# An antibody Fv against an anti-sigma factor antagonist

The target is an anti-sigma factor antagonist from a Bacteroidota bacterium.

Target sequence: MISISRINKAYILSFPDTSRFDIVLSKELEEQINQFTENGSCRIVLNLKGIHFIDSKGFAMLVRVAKMAEEKKYSFEICNVSEEVKELINIMDFNDVLKVFSERLVAPY

Starting heavy and light chains, each numbered sequentially: VH: QVQLKQSGPGLVQPSQSLSITCTVSGFSSDLYVDHWVRQSPGKGLEWLGLILDEDVIYYSPAFISRLSISEDNSKSQVFFKMNSLQADDTAIYFCARTDYPRGKIDKDYWGQGTSVTVSS VL: DIVMTQSQKFMSTTVGDRVSITCKASQNVGNSLAWYQQKPGQSPKLLIYSASNRFTGVPDRFTGSGSGTDFTLTISNMQSEDLADYFCQQKDSSSGVTFGGGTKLEIK

Backbone model:
Amino acid sequence: MISISRINKAYILSFPDTSRFDIVLSKELEEQINQFTENGSCRIVLNLKGIHFIDSKGFAMLVRVAKMAEEKKYSFEICNVSEEVKELINIMDFNDVLKVFSERLVAPY
Amino acid sequence: QVQLKQSGPGLVQPSQSLSITCTVSGFSSDLYVDHWVRQSPGKGLEWLGLILDEDVIYYSPAFISRLSISEDNSKSQVFFKMNSLQADDTAIYFCARTDYPRGKIDKDYWGQGTSVTVSS
Amino acid sequence: DIVMTQSQKFMSTTVGDRVSITCKASQNVGNSLAWYQQKPGQSPKLLIYSASNRFTGVPDRFTGSGSGTDFTLTISNMQSEDLADYFCQQKDSSSGVTFGGGTKLEIK
């Protein structure tokens, strides 16, 4: 389940009910982001607090959203990345995944 | 325990298309990447591309104009299609999965290979 | 593309010898370098990952070394089952996975 709050004109997306960022969560999240950005620029903050694992489909979705944010000129940021997730990112060693997490990481809200 | 089984044709005529299906069985972690690689006596091992998701696919620049990779997760299958085959595309084609279990770099699992001959 | 060069295509050796196979990258790949062994009629088998880490079940006579652009696979106390083709591979990028041309070990 995705928890949505709006703070300072940003949509803050959180995942209080799960520790895994999988294909099911990814599809729901991508649909929500597409809805928020349909009518112009906005700010999206993905709060990964409590997420300890991201599967292949989850990483793929994050790459797609990052590319779309550049194309449509909306802000896409990520916060609260766990040490477990950082290790997965480093082991995969994908430039596009590394770029998402190096360029879009921000301080927690 | 992870096994990759390949199916596809062995003999292809020039300018035709090659299609190979890779079926994955056994326990695999949920973090993995599927690759396609070919091997020929003259060129050795050549990486062709990889798939992370149906919309996140990377192709070798040498093959991007005639190669497509796709998947069907409900059947644990990865698909390879290459168009406009010529004699120098004669090779053994492999699918491979790099599987990343928690905390450690994991194994590459390789299919048995599909021997493809392009008659000229 | 990152070009991986194995300058020796063939190496003659004898059981019990120490053999060193080299691999050079056209640009810095850090530690993102693997070594594979391949015997006739078989798919490649991973030996070394991250330049120097032996994969599970690989005998300790196999040693990987180097970083950046220059890498070496060393086989100490060569055994007859080690006669195979050896390939380096860089895994630095989703668009840049490339293999070396291979080095075939042969009996002298």

All structures and outcomes here are computed predictions, untested by experiment.

## The heavy CDR-H2 loop and its neighbors

Step 1. True or false: heavy D53W, heavy Y100W and light S32H together weaken predicted binding.

Result: False; predicted binding hardly moves, and the starting design stays. In CDR-H2, heavy W53 gives up a salt bridge with target R64 and reaches target I23, while heavy E54 and D55 take over the pairing with R64. Heavy W100 and light H32 keep their predecessors' partners, so the changes may roughly balance.

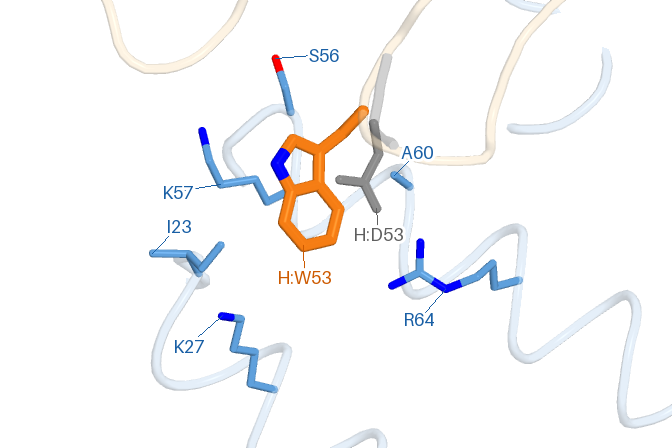
Heavy D53W near target I23, K57, A60 and R64, with the old side chain gray, the new one orange and target residues blue. Only one of the repeated predictions is pictured each time, with dashes for its possible hydrogen bonds; the description keeps to bonds found in a majority of the models.

Step 2. How do heavy Y58F, light S93Y and light S95K affect predicted binding strength?

Result: It increases, and all three swaps enter the best design so far. Without its hydroxyl, heavy F58 trades a hydrogen bond to target D96 for contact with target V63, K67, F94 and V97, a largely nonpolar surface suited to a plain ring. In CDR-L3, light Y93 lies against target D93 and F94 and hydrogen-bonds to the M92 backbone, where serine only grazed the target. Light K91 gains a salt bridge with target D93, while light K95 makes no lasting contact. The two rings are the likeliest contributors.

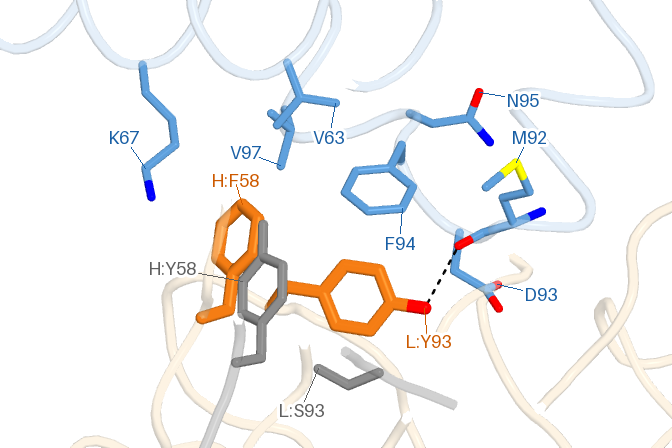
Heavy Y58F and light S93Y among target V63, K67, M92, D93, F94 and V97.

Step 3. In choosing designs to keep, should we expect heavy D55G, light K95S and light V97P to bind worse than the best design so far?

Result: No, they are predicted to bind about as well, and are not kept. Heavy G55 loses contact with target R64, and light Y93 loses its hydrogen bond. Neither swapped light position engages the target before or after, which suggests that light K95 added little in step 2.

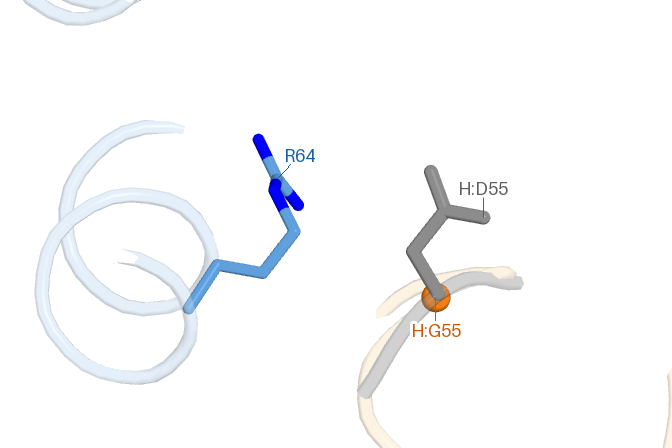
Heavy D55G beside target R64.

Step 4. True or false: with heavy Y32H, L52E and I105V, predicted binding is less tight than in the best design so far.

Result: True, by a wide margin, so the swaps are dropped. The variant cannot be placed reliably on the target. Heavy L52 sat against target F59, A60, V63 and F94, where burying a charged glutamate would probably be costly. Heavy Y32 only brushed target S56, and heavy I105 met target I91; their share is unknown.

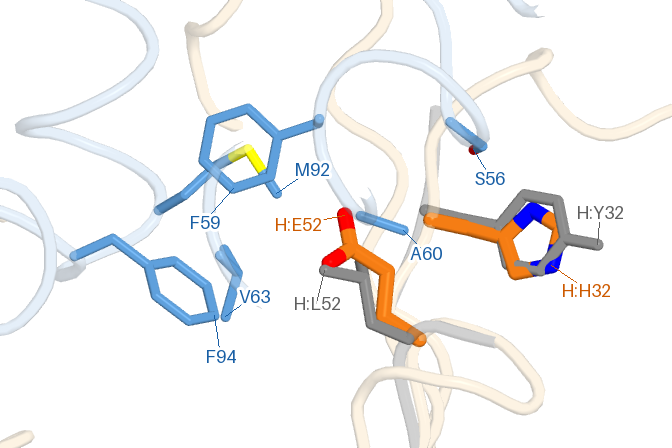
Heavy L52E and Y32H, laid onto the earlier design's pose, near target S56, F59, A60, V63 and F94.

Step 5. Would heavy L52N, heavy I105V and light Y93R be a gain or a loss for predicted binding?

Result: A large loss, again without a dependable model, and none is kept. Asparagine is neutral but still polar for the nonpolar patch under heavy 52, and arginine removes light Y93's ring from target F94. Heavy I105V appears in both this step and the last, so it cannot be excluded as a cause.

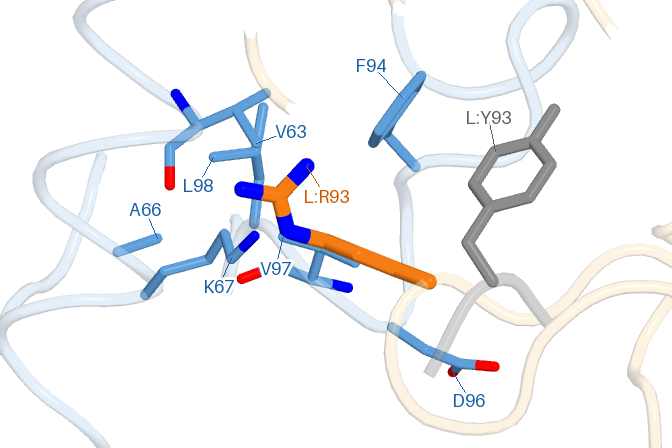
Light Y93R, laid onto the earlier design's pose, near target V63, F94, D96 and V97.

## Around target F59, M92 and F94

Step 6. True or false: heavy L31F, heavy Y100W and light Y93R make a weaker predicted binder.

Result: True, far weaker; the variant has no trustworthy placement and is discarded. In CDR-H1, heavy L31 fitted among target S56, F59, L88 and M92, which may suit a rigid ring less well. Heavy W100 was tolerated in step 1, so suspicion falls more on heavy F31 and the loss of light Y93.

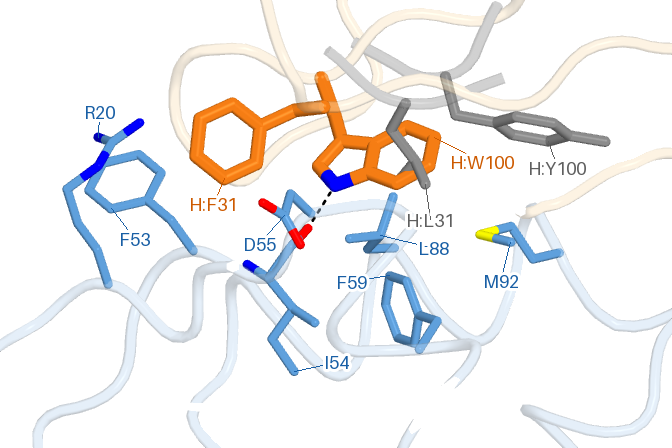
Heavy L31F and Y100W near target F53, F59, L88 and M92.

Step 7. What do heavy L31G, heavy I105F and light Y93H do to predicted binding strength?

Result: It falls sharply, leaving the binding mode uncertain, and the swaps are rejected. Glycine leaves nothing to fill heavy L31's site, and histidine is smaller than light Y93, without the hydroxyl to reach toward the target M92 backbone. Either could matter, as could extra bulk beside target I91.

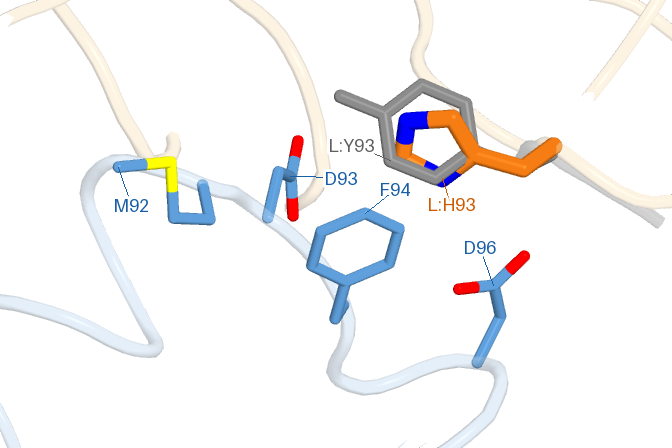
Light Y93H near target M92, D93, F94 and D96.

Step 8. Should we expect a variant with heavy V56T, heavy F58N and light S50G to bind worse than the best design so far?

Result: Yes, it is predicted to bind much worse and is set aside. Heavy V56 rested on target A60, V63 and R64, but threonine only skims that helix, and heavy N58 loses the ring's broad contact. The binder moves, and light K91 and Y93 let go of target D93. Adding polarity at heavy 56 and 58 seems the likelier cause, since light S50 was only marginally involved.

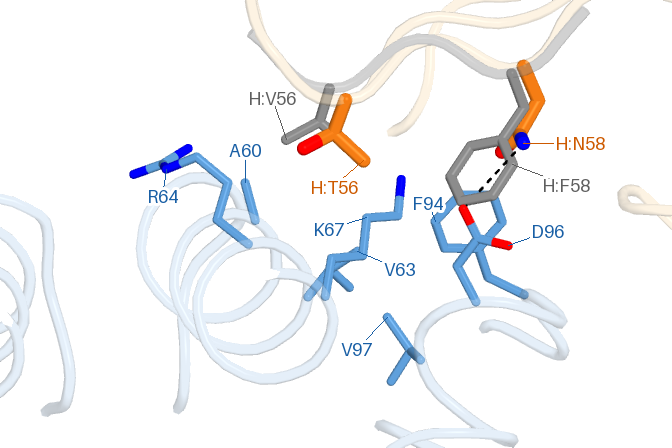
Heavy V56T and F58N near target A60, V63, R64, K67, F94 and V97.

Step 9. True or false: heavy L52M, D55W and Y100M give looser predicted binding than the best design so far.

Result: True, much looser, so they are not adopted. Heavy M52 stays nonpolar but misses target V63, and heavy F58 slips off target F94. Heavy M100 exchanges target I91 and M92 for L88, while heavy W55 still meets target R64. Leucine's branched shape may matter at heavy 52, though nothing isolates it.

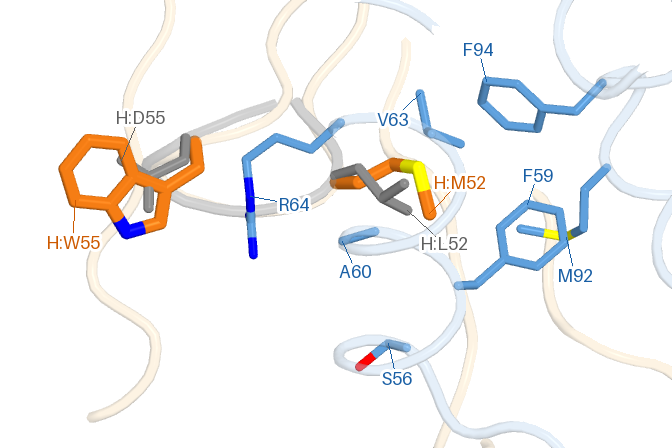
Heavy L52M and D55W near target F59, A60, V63, R64 and F94.

Step 10. Are heavy Y100G, heavy G103V and light N31G a predicted gain or loss for binding?

Result: Neither, and the best design so far stands. Removing the CDR-H3 tyrosine gives up most of its contact with target I91 and M92, but the binder resettles, bringing heavy V33 onto target M92 and F94 and heavy P101 onto target L88. These contacts may compensate, so heavy Y100 looks dispensable here. The other two positions lose only faint contacts.

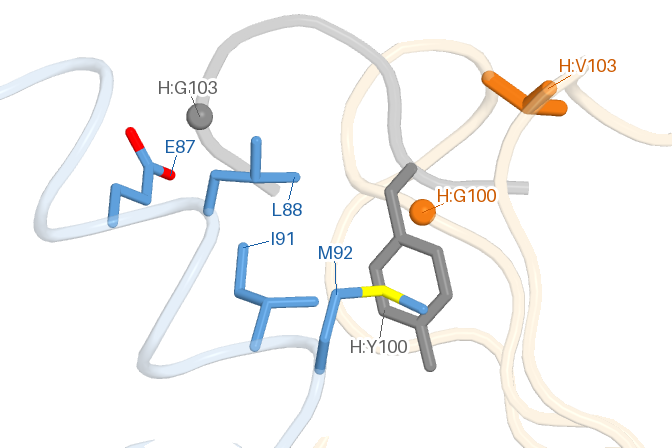
Heavy Y100G and G103V near target E87, L88, I91 and M92.

Step 11. True or false: heavy D30E, heavy F58Y and light Y93S weaken predicted binding.

Result: True, greatly, and they are dropped. Both rings from step 2 are reverted: heavy Y58 returns to target D96, and light S93 retains only target F94. Heavy E30 gains a salt bridge with target R20 but also approaches the like-charged target D55. The result supports the value of the two rings as a pair.

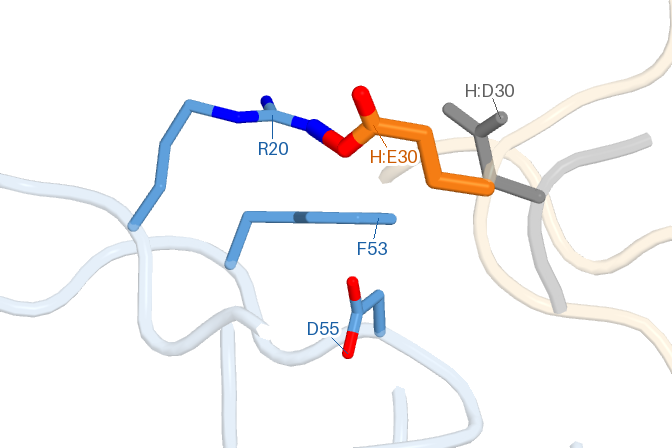
Heavy D30E near target R20, F53 and D55.

Step 12. What is the predicted effect of heavy L31F, heavy Y100M and light K91R on binding strength?

Result: It decreases, and the swaps are not kept. Heavy F31 reaches target D55 but loses target M92, and light R91 fails to keep lysine's salt bridge with target D93. Heavy M100 holds target I91 and M92 and adds L88, so the other two swaps are the more plausible causes.

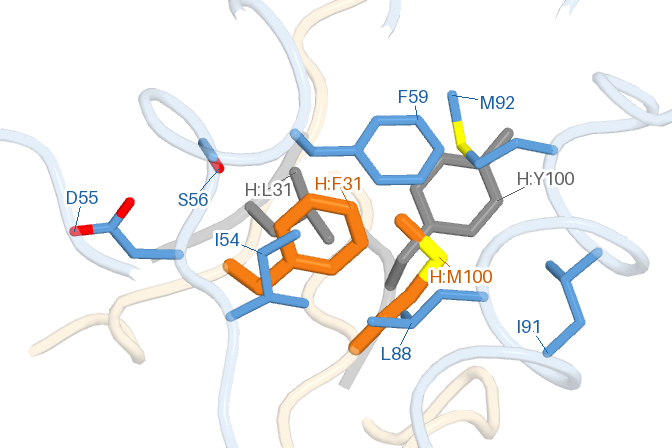
Heavy L31F and Y100M near target D55, F59, L88, I91 and M92.

Step 13. Would we expect heavy L31K, K104R and I105F to bind worse than the best design so far?

Result: Yes, far worse in the prediction, so they are discarded. Heavy K31 retains only target L88, as might be expected of a charge in a mostly nonpolar site. Heavy 104 and 105 meet target I91 much as before, although light Y49 loses that residue and light S32 loses its hydrogen bond to target D93.

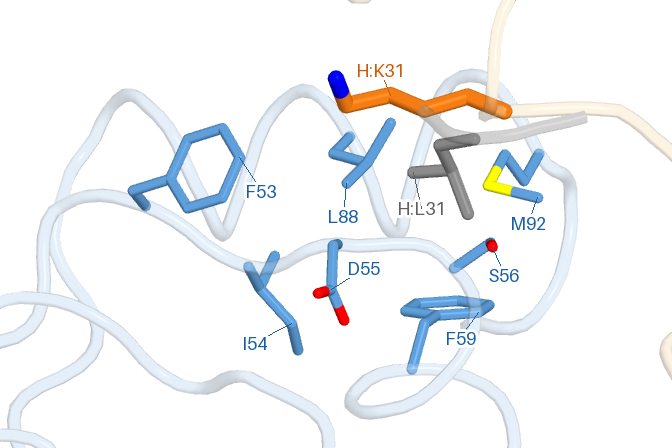
Heavy L31K near target S56, F59, L88 and M92.

## The light CDR-L3 loop and the adjoining heavy chain

Step 14. True or false: heavy F58Y, light K91L and light Y93V are predicted to bind less tightly than the best design so far.

Result: True, much less tightly, and none is retained. Heavy Y58 keeps only target F94, while light V93 and L91 scarcely reach the target's M92 to F94 stretch. Both rings are altered again, so this says little about light L91 itself.

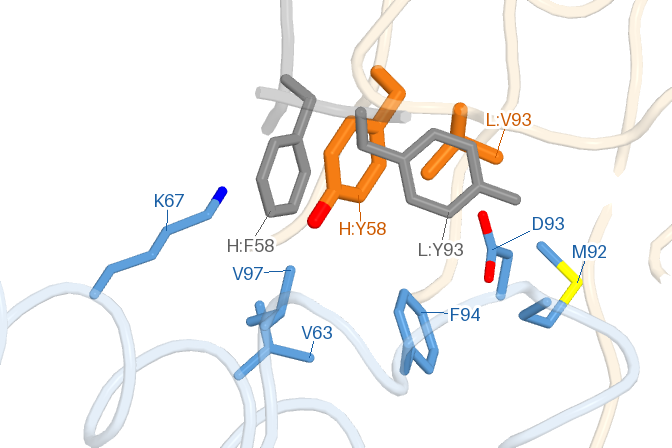
Heavy F58Y and light Y93V near target V63, K67, M92, D93, F94 and V97.

Step 15. Would heavy D55G, light K91L and light D92N bring a gain or a loss in predicted binding?

Result: A gain, and all three join the best design so far. Light D92 sat near target D96, negative against negative; the similarly sized, neutral asparagine hydrogen-bonds to it instead. Light L91 loses the salt bridge with target D93 but stays against it. Heavy G55 leaves target R64, while heavy D53 gains a hydrogen bond to target S56 and heavy E54 reaches target I23. Relief of repulsion is the likeliest explanation, though it is not tested alone.

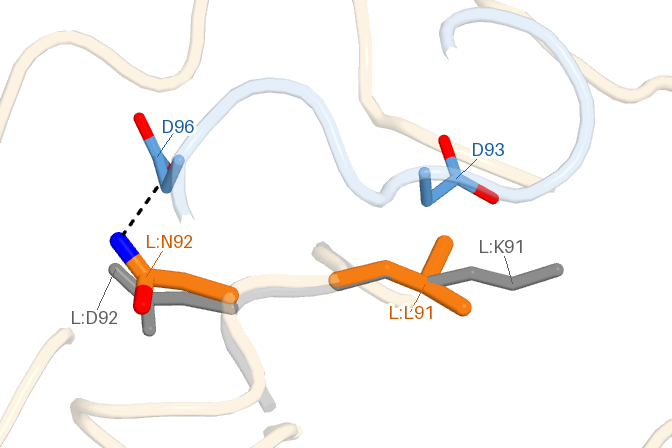
Light K91L and D92N beside target D93 and D96.

Step 16. True or false: heavy Y32L, light Y49F and light L91F make a weaker predicted binder.

Result: True, and they are left out. Light F49 and F91 keep target I91 and D93 respectively, and heavy L32 gains a backbone hydrogen bond to target S56. Heavy E54 loses its hold on target I23 and R64, but other contacts appear, so the contacts do not clearly explain the decline.

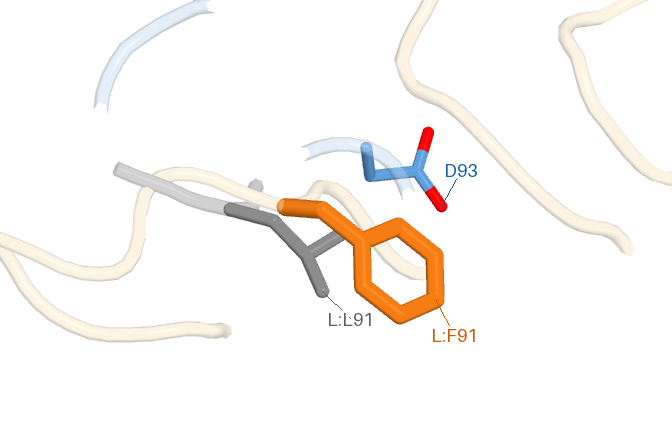
Light L91F beside target D93.

Step 17. How do heavy D30G, F58L and G103H change predicted binding strength?

Result: It drops steeply, and the swaps are rejected. Heavy L58 keeps target K67 and F94 but misses V63 and V97; the binder shifts, and heavy L52 comes off target F94. Heavy G30 preserves the backbone hydrogen bonds to target S56, and heavy H103 remains peripheral. Being nonpolar is probably not enough at heavy 58 without the ring's breadth.

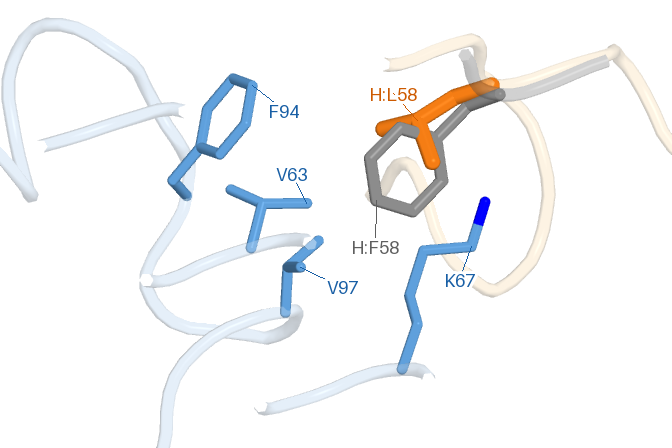
Heavy F58L near target V63, K67, F94 and V97.

Step 18. Should heavy E54D, light L91K and light Y93S be expected to bind worse than the best design so far?

Result: Yes, predicted binding is far worse, with no reliable structure, and they are dropped. Heavy E54 touched target I23 and M61 and formed a salt bridge with target K57, which a shorter aspartate may struggle to match. Light K91 served in an earlier best design, so the shortened acid and the missing light Y93 ring are the stronger suspects.

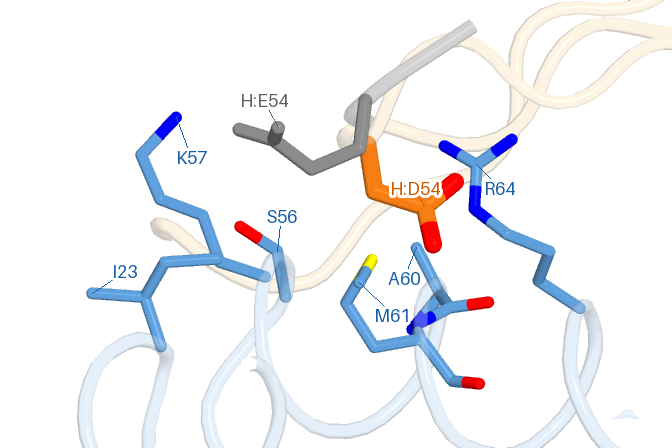
Heavy E54D, laid onto the earlier design's pose, near target I23, K57, M61 and R64.

## The interface as a whole

The best design overall comes from step 15 and carries heavy D55G and Y58F with light K91L, D92N, S93Y and S95K. It is predicted to bind far better than the start, with a confidently modelled interface.

Final sequences: VH: QVQLKQSGPGLVQPSQSLSITCTVSGFSSDLYVDHWVRQSPGKGLEWLGLILDEGVIFYSPAFISRLSISEDNSKSQVFFKMNSLQADDTAIYFCARTDYPRGKIDKDYWGQGTSVTVSS VL: DIVMTQSQKFMSTTVGDRVSITCKASQNVGNSLAWYQQKPGQSPKLLIYSASNRFTGVPDRFTGSGSGTDFTLTISNMQSEDLADYFCQQLNYSKGVTFGGGTKLEIK

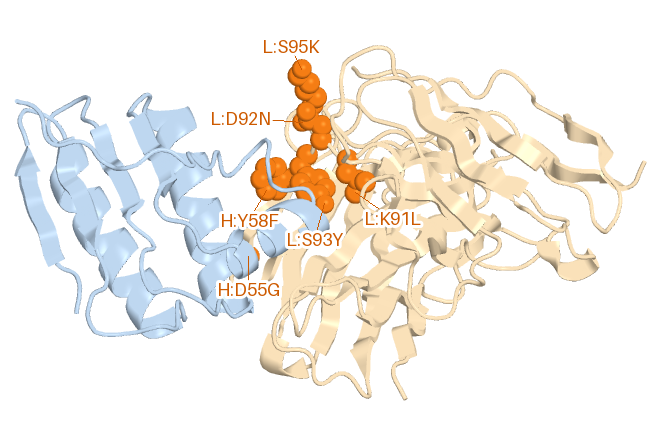
The whole final complex, with the target pale blue, the binder pale orange and side chains that differ from the start as orange spheres.

Because swaps come in groups, preferences at single positions are inferences. The predictions favor close-fitting nonpolar side chains over target F59, A60, V63, L88, M92, F94 and V97: leucine at heavy 31 and 52, valine at heavy 56 and phenylalanine at heavy 58. They also favor tyrosine at light 93, whose ring covers target F94 beside a hydrogen bond to the M92 backbone. Every variant that replaces one of these fares worse.

Around that core, the favored design uses backbone hydrogen bonds from heavy 30 to target S56, acidic heavy D53 and E54 against target K57, and neutral light N92 against target D96. Heavy 55 and 100 can tolerate glycine, and light 91 can do without its salt bridge. The predictions argue against polar or charged groups on the nonpolar patch, reshaping the side chains that already fit it, and placing an acid next to target D96.